The target is a GerMN domain-containing protein from a Bacteroidota bacterium.

Target sequence: MKFFIYLFIFLGCSSDNIEIFLVKNNVSEKKTVSGDVVKQNIDSIVKNSSEILRLAISDDYMTEYYFNNSLIEINFNEFKEINSPATGRIEVNKLILPLTGDLAPDSISGVATLILYSKNGLLGNPVRIKNGYNYINNIKTLFN

Starting minibinder sequence: SPKKEENIRELTAFYQSMRGRLQKMLAAAEADGSQAELAEKLRGMLVRAERDYEKELAELEAEP

A model of the two together, with the target as the first chain:
């Protein structure tokens, strides 16, 4: 019965875990979750990533950001293709969602910031997330 | 243009905020005589941040 062989192979490869970090002043707490747990929030973030900011950020800026702020870091086990209105199709392996500091979500407007890492490193222009405050808060609940 | 002026204002505020935080960190590292390597790293970061700001500002000013 070849059906059971395909089922076991499919089940063995069917669930990708991702690592999600809550970082506070360069100290992190990790959660490893099934991608399905956060998929809807990540899809919503990508779909609502509508505008590239003109602000150029550097690796030095991100180093300082990690030391002085809180953020959520989402690490994929593999490169994921995303297709956002702001960036088009790109492959990414890491998303950063600032919680405090210059790029913190605005609770009044709901606008938040997405920082992307590709296989070539930091994409220097952050992306504005329409209604991102709510999607980020949903991910934050993993860390209660 | 109003959009260009706003973009320049946002870029400048962003740089000034980062510069202020790095300068504060540098002052603390210099006051602690055991942190010379960190102080030198922070000085390098300040130089690069200013250079990057000047480059980005020039690009924005050149836009129509």
């Amino acid at each position: 019965m070849k059906f059971f062989i395909y089922l076991f192979i499919f089940l063995g490869c069917s669930s990708d875990n991702i690592e999600i970090f809550l970082v506070k002043n360069n100290v992190s707490e990790k959660k490893t979750v099934s991608g399905d747990v956060v998929k809807q929030n990540i899809d919503s973030i990508v779909k609502n990533s509508s505008e590239i900011l003109r602000l150029a950020i550097s690796d030095d800026y991100m180093t300082e950001y990690y030391f002085n702020n809180s953020l959520i870091e989402i690490n994929f086990n593999e490169f994921k293709e995303i297709n956002s209105p702001a960036t088009g199709r790109i492959e990414v392996n890491k998303l950063i969602l600032p919680l405090t500091g210059d790029l913190a979500p605005d609770s009044i407007s709901g606008v938040a910031t997405l920082i992307l890492y590709s296989k070539n490193g930091l994409l220097g222009n952050p992306v504005r997330i329409k209604n991102g405050y709510n999607y980020i808060n949903n991910i934050k609940t993993l860390f209660n | 243009s109003p959009k260009k002026e706003e973009n320049i204002r946002e870029l400048t505020a962003f740089y000034q905020s980062m510069r202020g935080r790095l300068q504060k960190m540098l002052a603390a590292a210099e006051a602690d005589g055991s942190q010379a390597e960190l102080a030198e790293k922070l000085r390098g970061m300040l130089v690069r941040a200013e250079r990057d700001y000047e480059k980005e500002l020039a690009e924005l000013e050149a836009e129509p």

Every structure and binding outcome here is predicted by computation rather than measured.

Would lysine in place of the binder's Met45 be a step backward? No, the prediction is more like standing still. Met45, on the second helix, rests against the target's Asp60, whereas lysine finds no lasting partner. A positive charge near the target's acidic Asp60 and Glu64 may offset the lost packing. The starting design remains the reference, the best design so far, on which each new mutant is built.

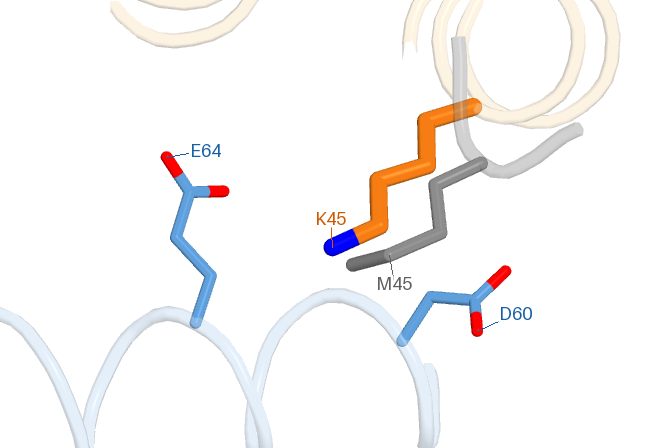
Lysine in place of binder Met45 near target Asp60 and Glu64, with the old side chain gray, the new one orange and target residues blue. Dashes in these pictures mark polar contacts in a single prediction; the text goes by what most predictions agree on, which may be fewer bonds.

With glutamine in place of Arg48, does the binder become less sticky toward the target? Yes, it is predicted to be far less sticky. Arg48, on the second helix, forms a salt bridge with the target's Asp60. Neutral glutamine cannot supply that charge pairing, and the mutant has no reliable modelled position on the target.

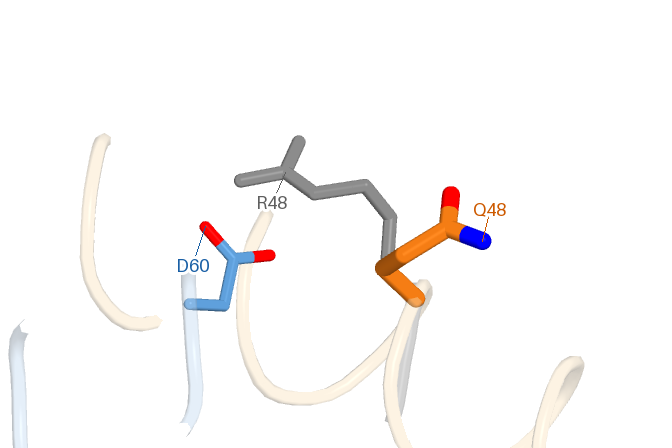
Glutamine in place of binder Arg48, overlaid on the reference pose beside target Asp60.

Would a binder with isoleucine in place of Arg48 bind better or worse than the reference? Far worse, by prediction. Isoleucine offers the target's Asp60 neither a charge nor a hydrogen bond, and again no convincing complex emerges. Hydrophobic bulk appears to be no substitute for the salt bridge.

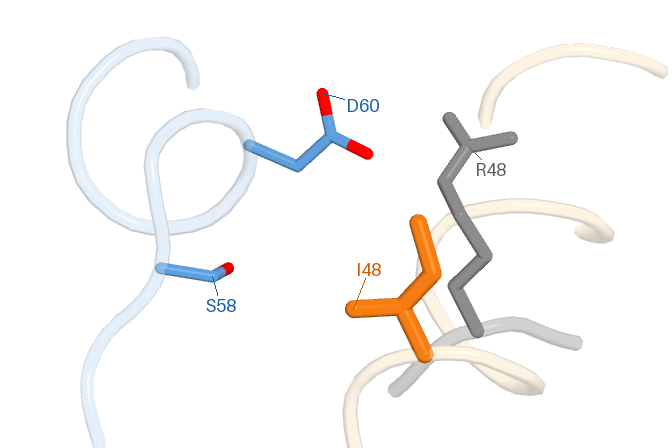
Isoleucine in place of binder Arg48, with target Ser58 and Asp60.

Frankly, is aspartate in place of the binder's Glu56 bad news for binding? No, the predicted news is neutral. This second-helix glutamate only grazes the target's Arg54 and Ala56, so the shorter aspartate, which holds no contact, probably has little to lose. The binder's Asn7 and Leu60 also slip away from Arg54 without evident cost. The mutation is not kept.

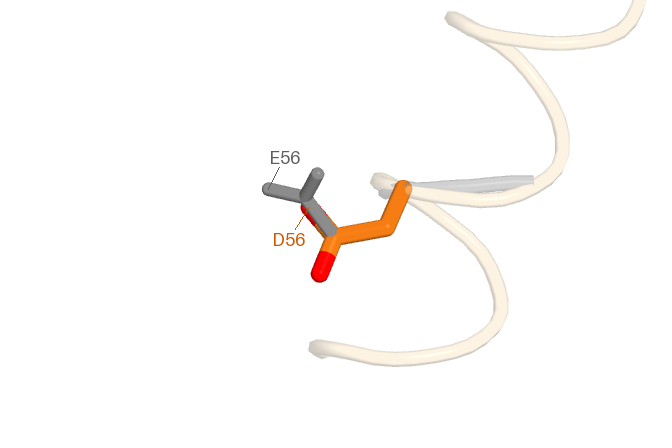
Aspartate in place of binder Glu56, with the old binder overlaid on the new pose.

Is this a worse binder with glutamine in place of Glu59? No, it is predicted to bind better. Neither side chain at this second-helix position keeps a contact with the target, so the contacts do not explain the gain. This mutant becomes the reference, and Gln59 is carried forward.

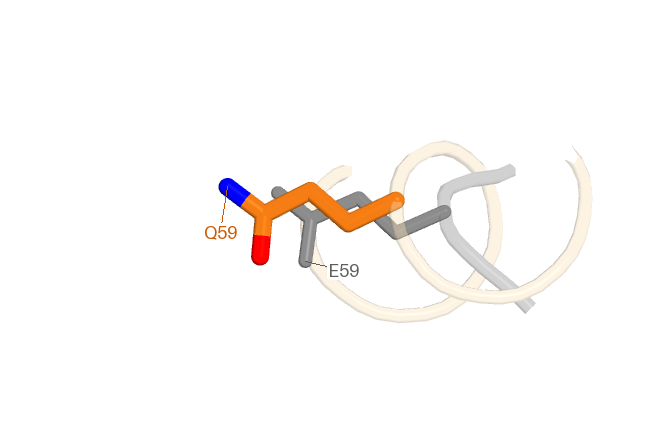
Glutamine in place of binder Glu59, with no target residue near enough to draw.

Would glutamine in place of Met45 set this binder back? Yes, predicted binding worsens greatly. Methionine lies against the target's Asp60, while the mutant cannot be placed with confidence. Since lysine is tolerated here in the starting design, one possible reading is that glutamine gives up methionine's packing without bringing a compensating charge.

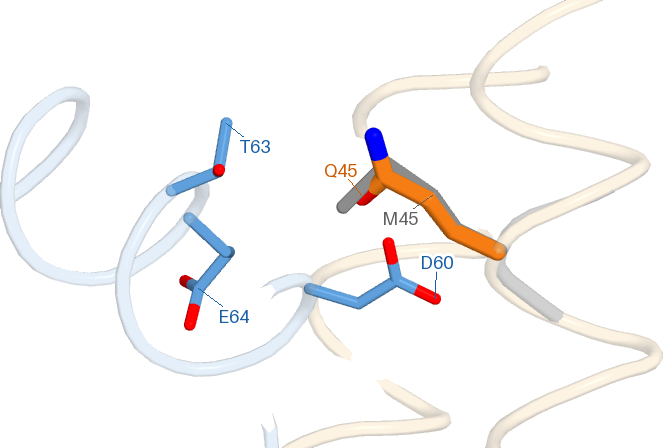
Glutamine in place of binder Met45, overlaid on the reference pose near target Asp60, Thr63 and Glu64.

Does the binder lose stickiness with tyrosine in place of Phe14? Yes, it is predicted to lose a great deal. Phe14, on the first helix, nestles against a hydrophobic patch made of the target's Leu55, Ile57 and Tyr61. Tyrosine touches the same residues, so the contacts alone do not explain the drop. Its added hydroxyl may be costly to bury there.

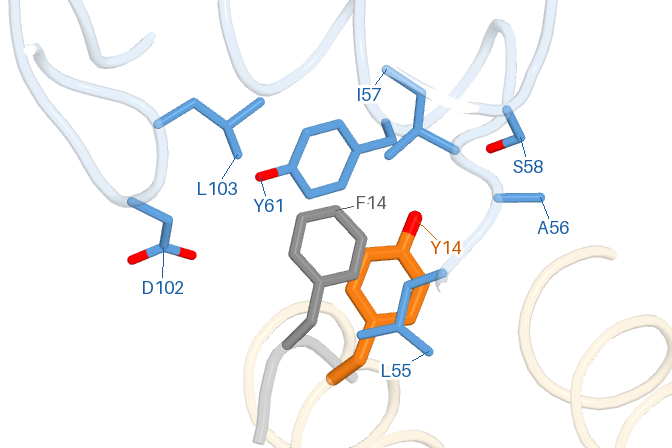
Tyrosine in place of binder Phe14, among target residues including Leu55, Ile57 and Tyr61.

Would alanine in place of Phe14 leave the binder better or worse than the reference? Predicted binding is much worse. Alanine's methyl group only brushes the target's Leu55 and Asp102, and the packing against Ile57 and Tyr61 is gone. Together with the tyrosine mutant, this suggests that the patch needs a side chain both large and nonpolar.

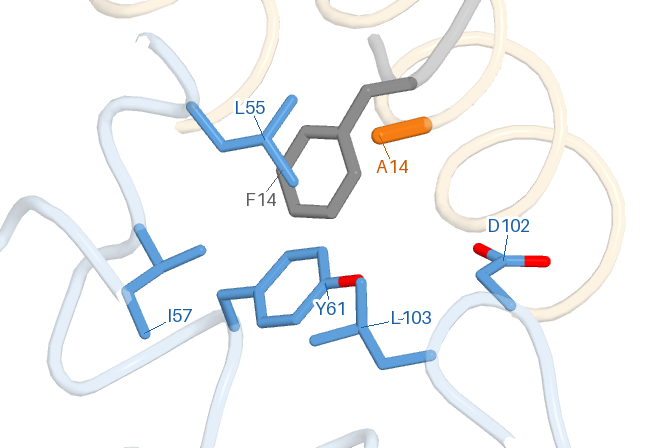
Alanine in place of binder Phe14, with target Leu55, Ile57, Tyr61, Asp102 and Leu103.

Is lysine in place of the binder's Arg21 bad news? Yes, modelled binding suffers. From the first helix, Arg21 lies along the target's Glu64 and forms salt bridges with both Glu64 and Asp102. Lysine retains only the bridge to Asp102. The charge is the same, but arginine's broad guanidinium group seems better able to span the two acids.

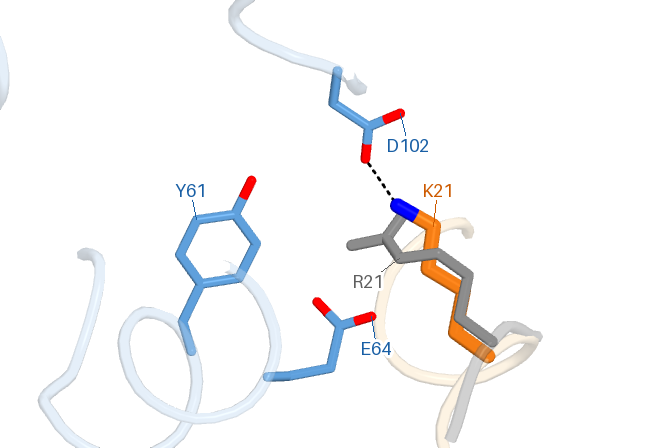
Lysine in place of binder Arg21, with target Tyr61, Glu64 and Asp102.

Is the binder worse than the reference with leucine in place of Lys41? Yes, it is expected to bind worse. Lys41, on the second helix, hardly reaches the target's Thr63. Leucine settles against the target's Phe67, and the binder's Met45 gains packing against target Thr63 and Glu64. These additions do not explain the decline, a reminder that more contact need not make a better design.

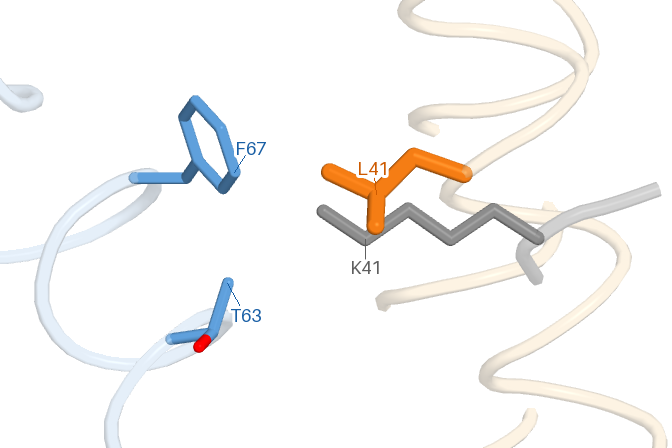
Leucine in place of binder Lys41, with target Thr63 and Phe67.

Would asparagine in place of the binder's Lys41 be a step backward? Yes, a large one in the prediction, which finds no dependable binding arrangement. Lysine's faint contact with the target's Thr63 seems too little to account for this. Both replacements remove a positive charge, which may matter near an acidic target surface, and asparagine is also a poor helix former.

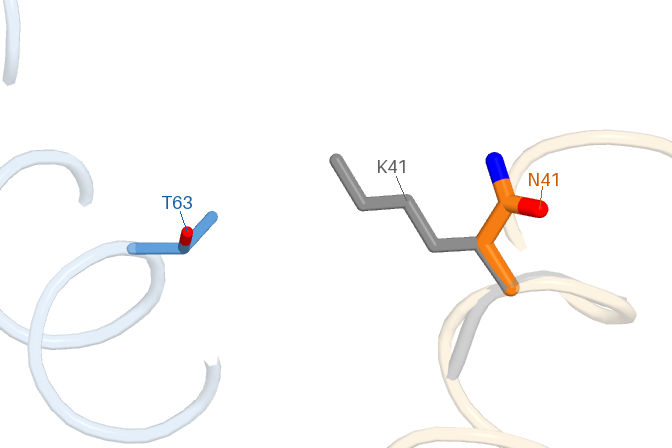
Asparagine in place of binder Lys41, overlaid on the reference pose near target Thr63.

With arginine in place of Lys3, does the binder become less sticky? Yes, less sticky as modelled. Lys3, near the start of the first helix, makes a salt bridge with the target's Glu51, while arginine holds no stable contact. Charge is conserved, so the geometry of lysine may suit this pairing better.

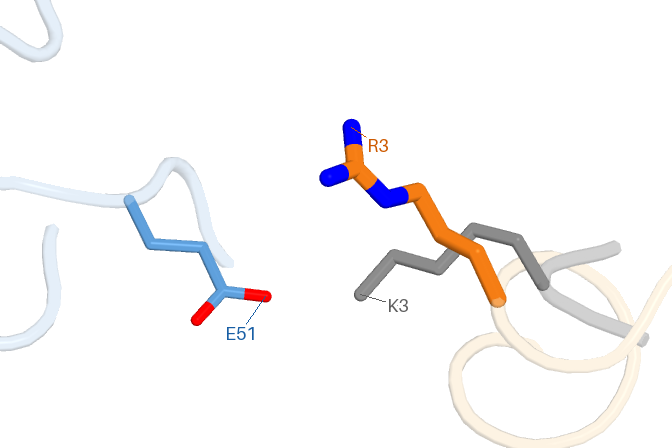
Arginine in place of binder Lys3, with target Glu51.

Would the mutant with asparagine in place of the binder's Arg48 bind better or worse? It is predicted to be worse than the reference. The salt bridge to the target's Asp60 becomes a hydrogen bond. That remaining link may be why the loss is milder than with glutamine or isoleucine, although those mutants are compared with an earlier reference.

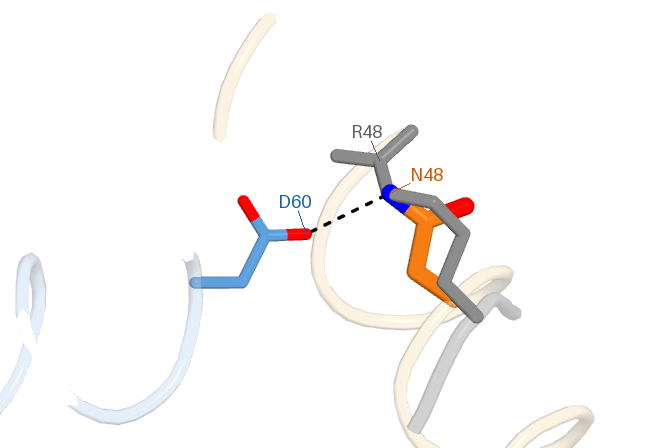
Asparagine in place of binder Arg48, with target Asp60.

Honestly, is tyrosine in place of the binder's Ser17 bad news for binding? Yes, computed binding suffers. Ser17, on the first helix, makes a hydrogen bond to the target's Asp102, whereas tyrosine merely leans against that residue. A carboxylate is probably better served by a small, well-placed hydroxyl than by a bulky ring.

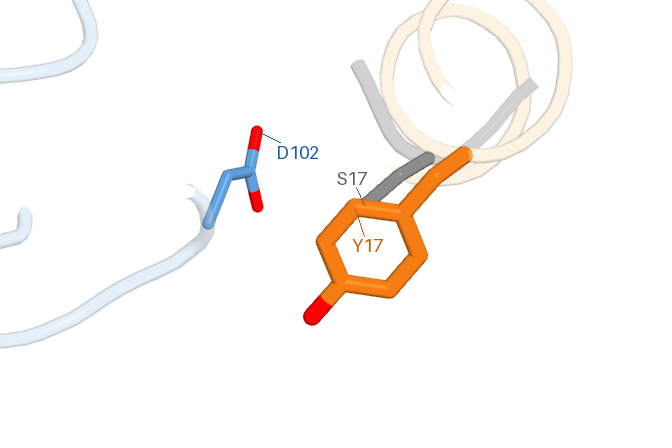
Tyrosine in place of binder Ser17, with target Asp102.

Does methionine in place of Glu56 make this a worse binder? No, it is predicted to bind better. In the current reference, Glu56 forms a salt bridge with the target's Arg54 and sits against the target's Ala56. Methionine gives up the bridge but keeps the packing. Its long nonpolar side chain may suit alanine's methyl group, with which the shorter aspartate keeps no contact. The new reference carries Met56 and Gln59.

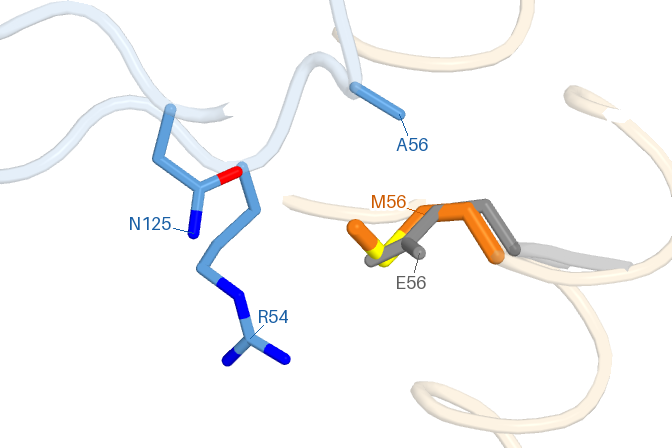
Methionine in place of binder Glu56, with target Arg54, Ala56 and Asn125.

Would alanine in place of Arg21 be a step backward for this binder? Yes, predicted binding worsens sharply. The salt bridges to the target's Glu64 and Asp102 vanish, leaving only glancing contact with its Glu64 and Asn68. The binder's Phe14 also loses the packing against Asp102 that it has in this reference. Losing both bridges plausibly costs more than losing one, as lysine does.

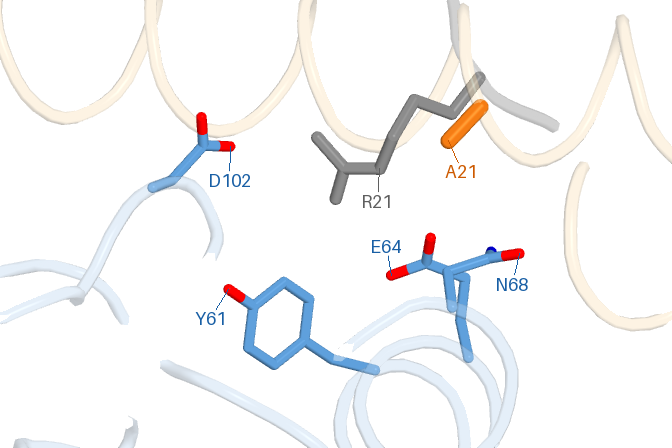
Alanine in place of binder Arg21, with target Tyr61, Glu64, Asn68 and Asp102.

Is the binder less sticky with asparagine in place of Arg21? Yes, far less, according to the prediction. Asparagine scarcely reaches the target's Glu64 and Asp102, and the binder's Phe14 again loses its packing against Asp102. Polarity alone seems insufficient where arginine supplies both length and positive charge.

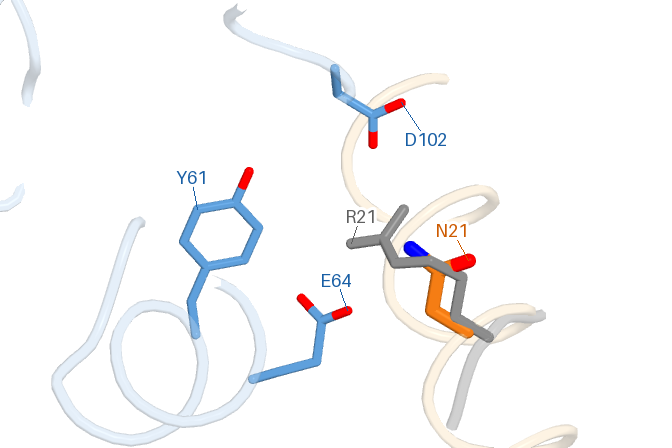
Asparagine in place of binder Arg21, with target Tyr61, Glu64 and Asp102.

Would a binder with phenylalanine in place of Met18 bind better or worse than the reference? Better, as computed. Met18, on the first helix, rests on the target's Asp60 and Tyr61, and phenylalanine keeps both while extending to Glu64. Meanwhile the binder's Leu22 loses its packing against Glu64, as does Phe14 against the target's Asp102 and Leu103. The broad, rigid ring may cover this surface well enough to outweigh those losses. Phe18 joins Met56 and Gln59 in the reference.

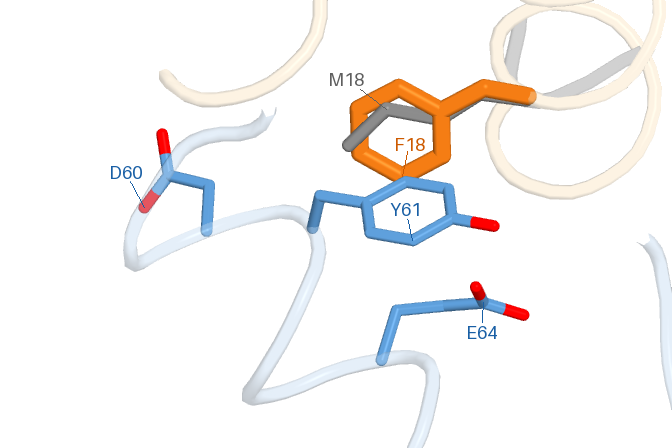
Phenylalanine in place of binder Met18, with target Asp60, Tyr61 and Glu64.

Plainly put, is lysine in place of the binder's Glu10 bad news? Yes, predicted binding suffers badly, and the mutant's placement on the target becomes uncertain. Glu10, on the first helix, forms a salt bridge with the target's Arg128. Reversing its charge probably turns that attraction into repulsion.

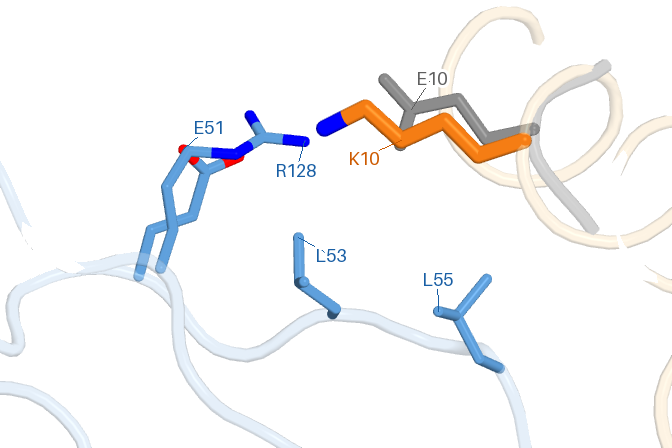
Lysine in place of binder Glu10, overlaid on the reference pose with target Glu51, Leu53, Leu55 and Arg128.

The best design overall has phenylalanine in place of Met18, methionine in place of Glu56 and glutamine in place of Glu59. It is predicted to bind far better than the starting design, and its interface is modelled with confidence.

Final sequence: SPKKEENIRELTAFYQSFRGRLQKMLAAAEADGSQAELAEKLRGMLVRAERDYEKMLAQLEAEP

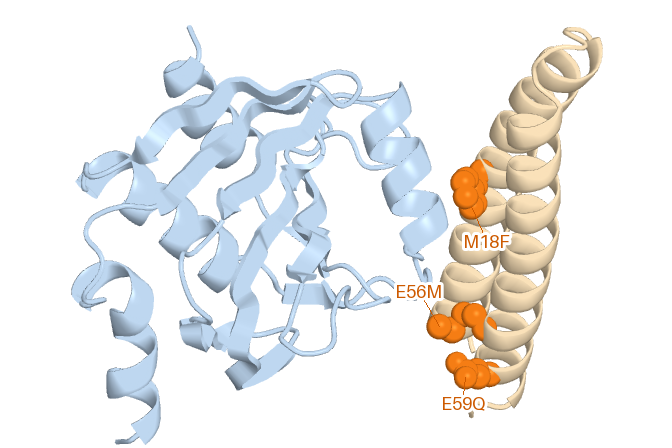
The whole final complex, with the target pale blue, the binder pale orange and the side chains that differ from the start as orange spheres.

Against this target, the predictions favor an aromatic center on the binder's first helix. Phe14 covers the target's Leu55, Ile57 and Tyr61, with the binder's Leu11 also against Leu55, while Phe18 spreads over the target's Asp60, Tyr61 and Glu64. On the second helix, they favor methionine at position 56 against the target's Ala56, and glutamine over glutamate at 59, for reasons the contacts do not reveal. The binder's Met25 and Leu60 add packing against target Phe67 and Arg54 respectively, though neither is tested by mutation.

Around that center, the predictions favor closely matched polar partners. The binder's Arg21 bridges target Glu64 and Asp102, its Arg48 pairs with Asp60, its Lys3 with Glu51 and its Glu10 with Arg128, while its small Ser17 donates a hydrogen bond to Asp102. A further, untested salt bridge joins binder Glu63 to target Arg54.

The binder changes they disfavor are shrinking Phe14 or giving it a hydroxyl, putting a bulky ring at position 17, neutralizing Arg21, Lys41 or Arg48, reversing the charge of Glu10, and putting glutamine at position 45, where methionine or lysine serves. Even exchanging lysine and arginine lowers predicted binding at positions 3 and 21, so these salt bridges appear to depend on side-chain shape as well as charge.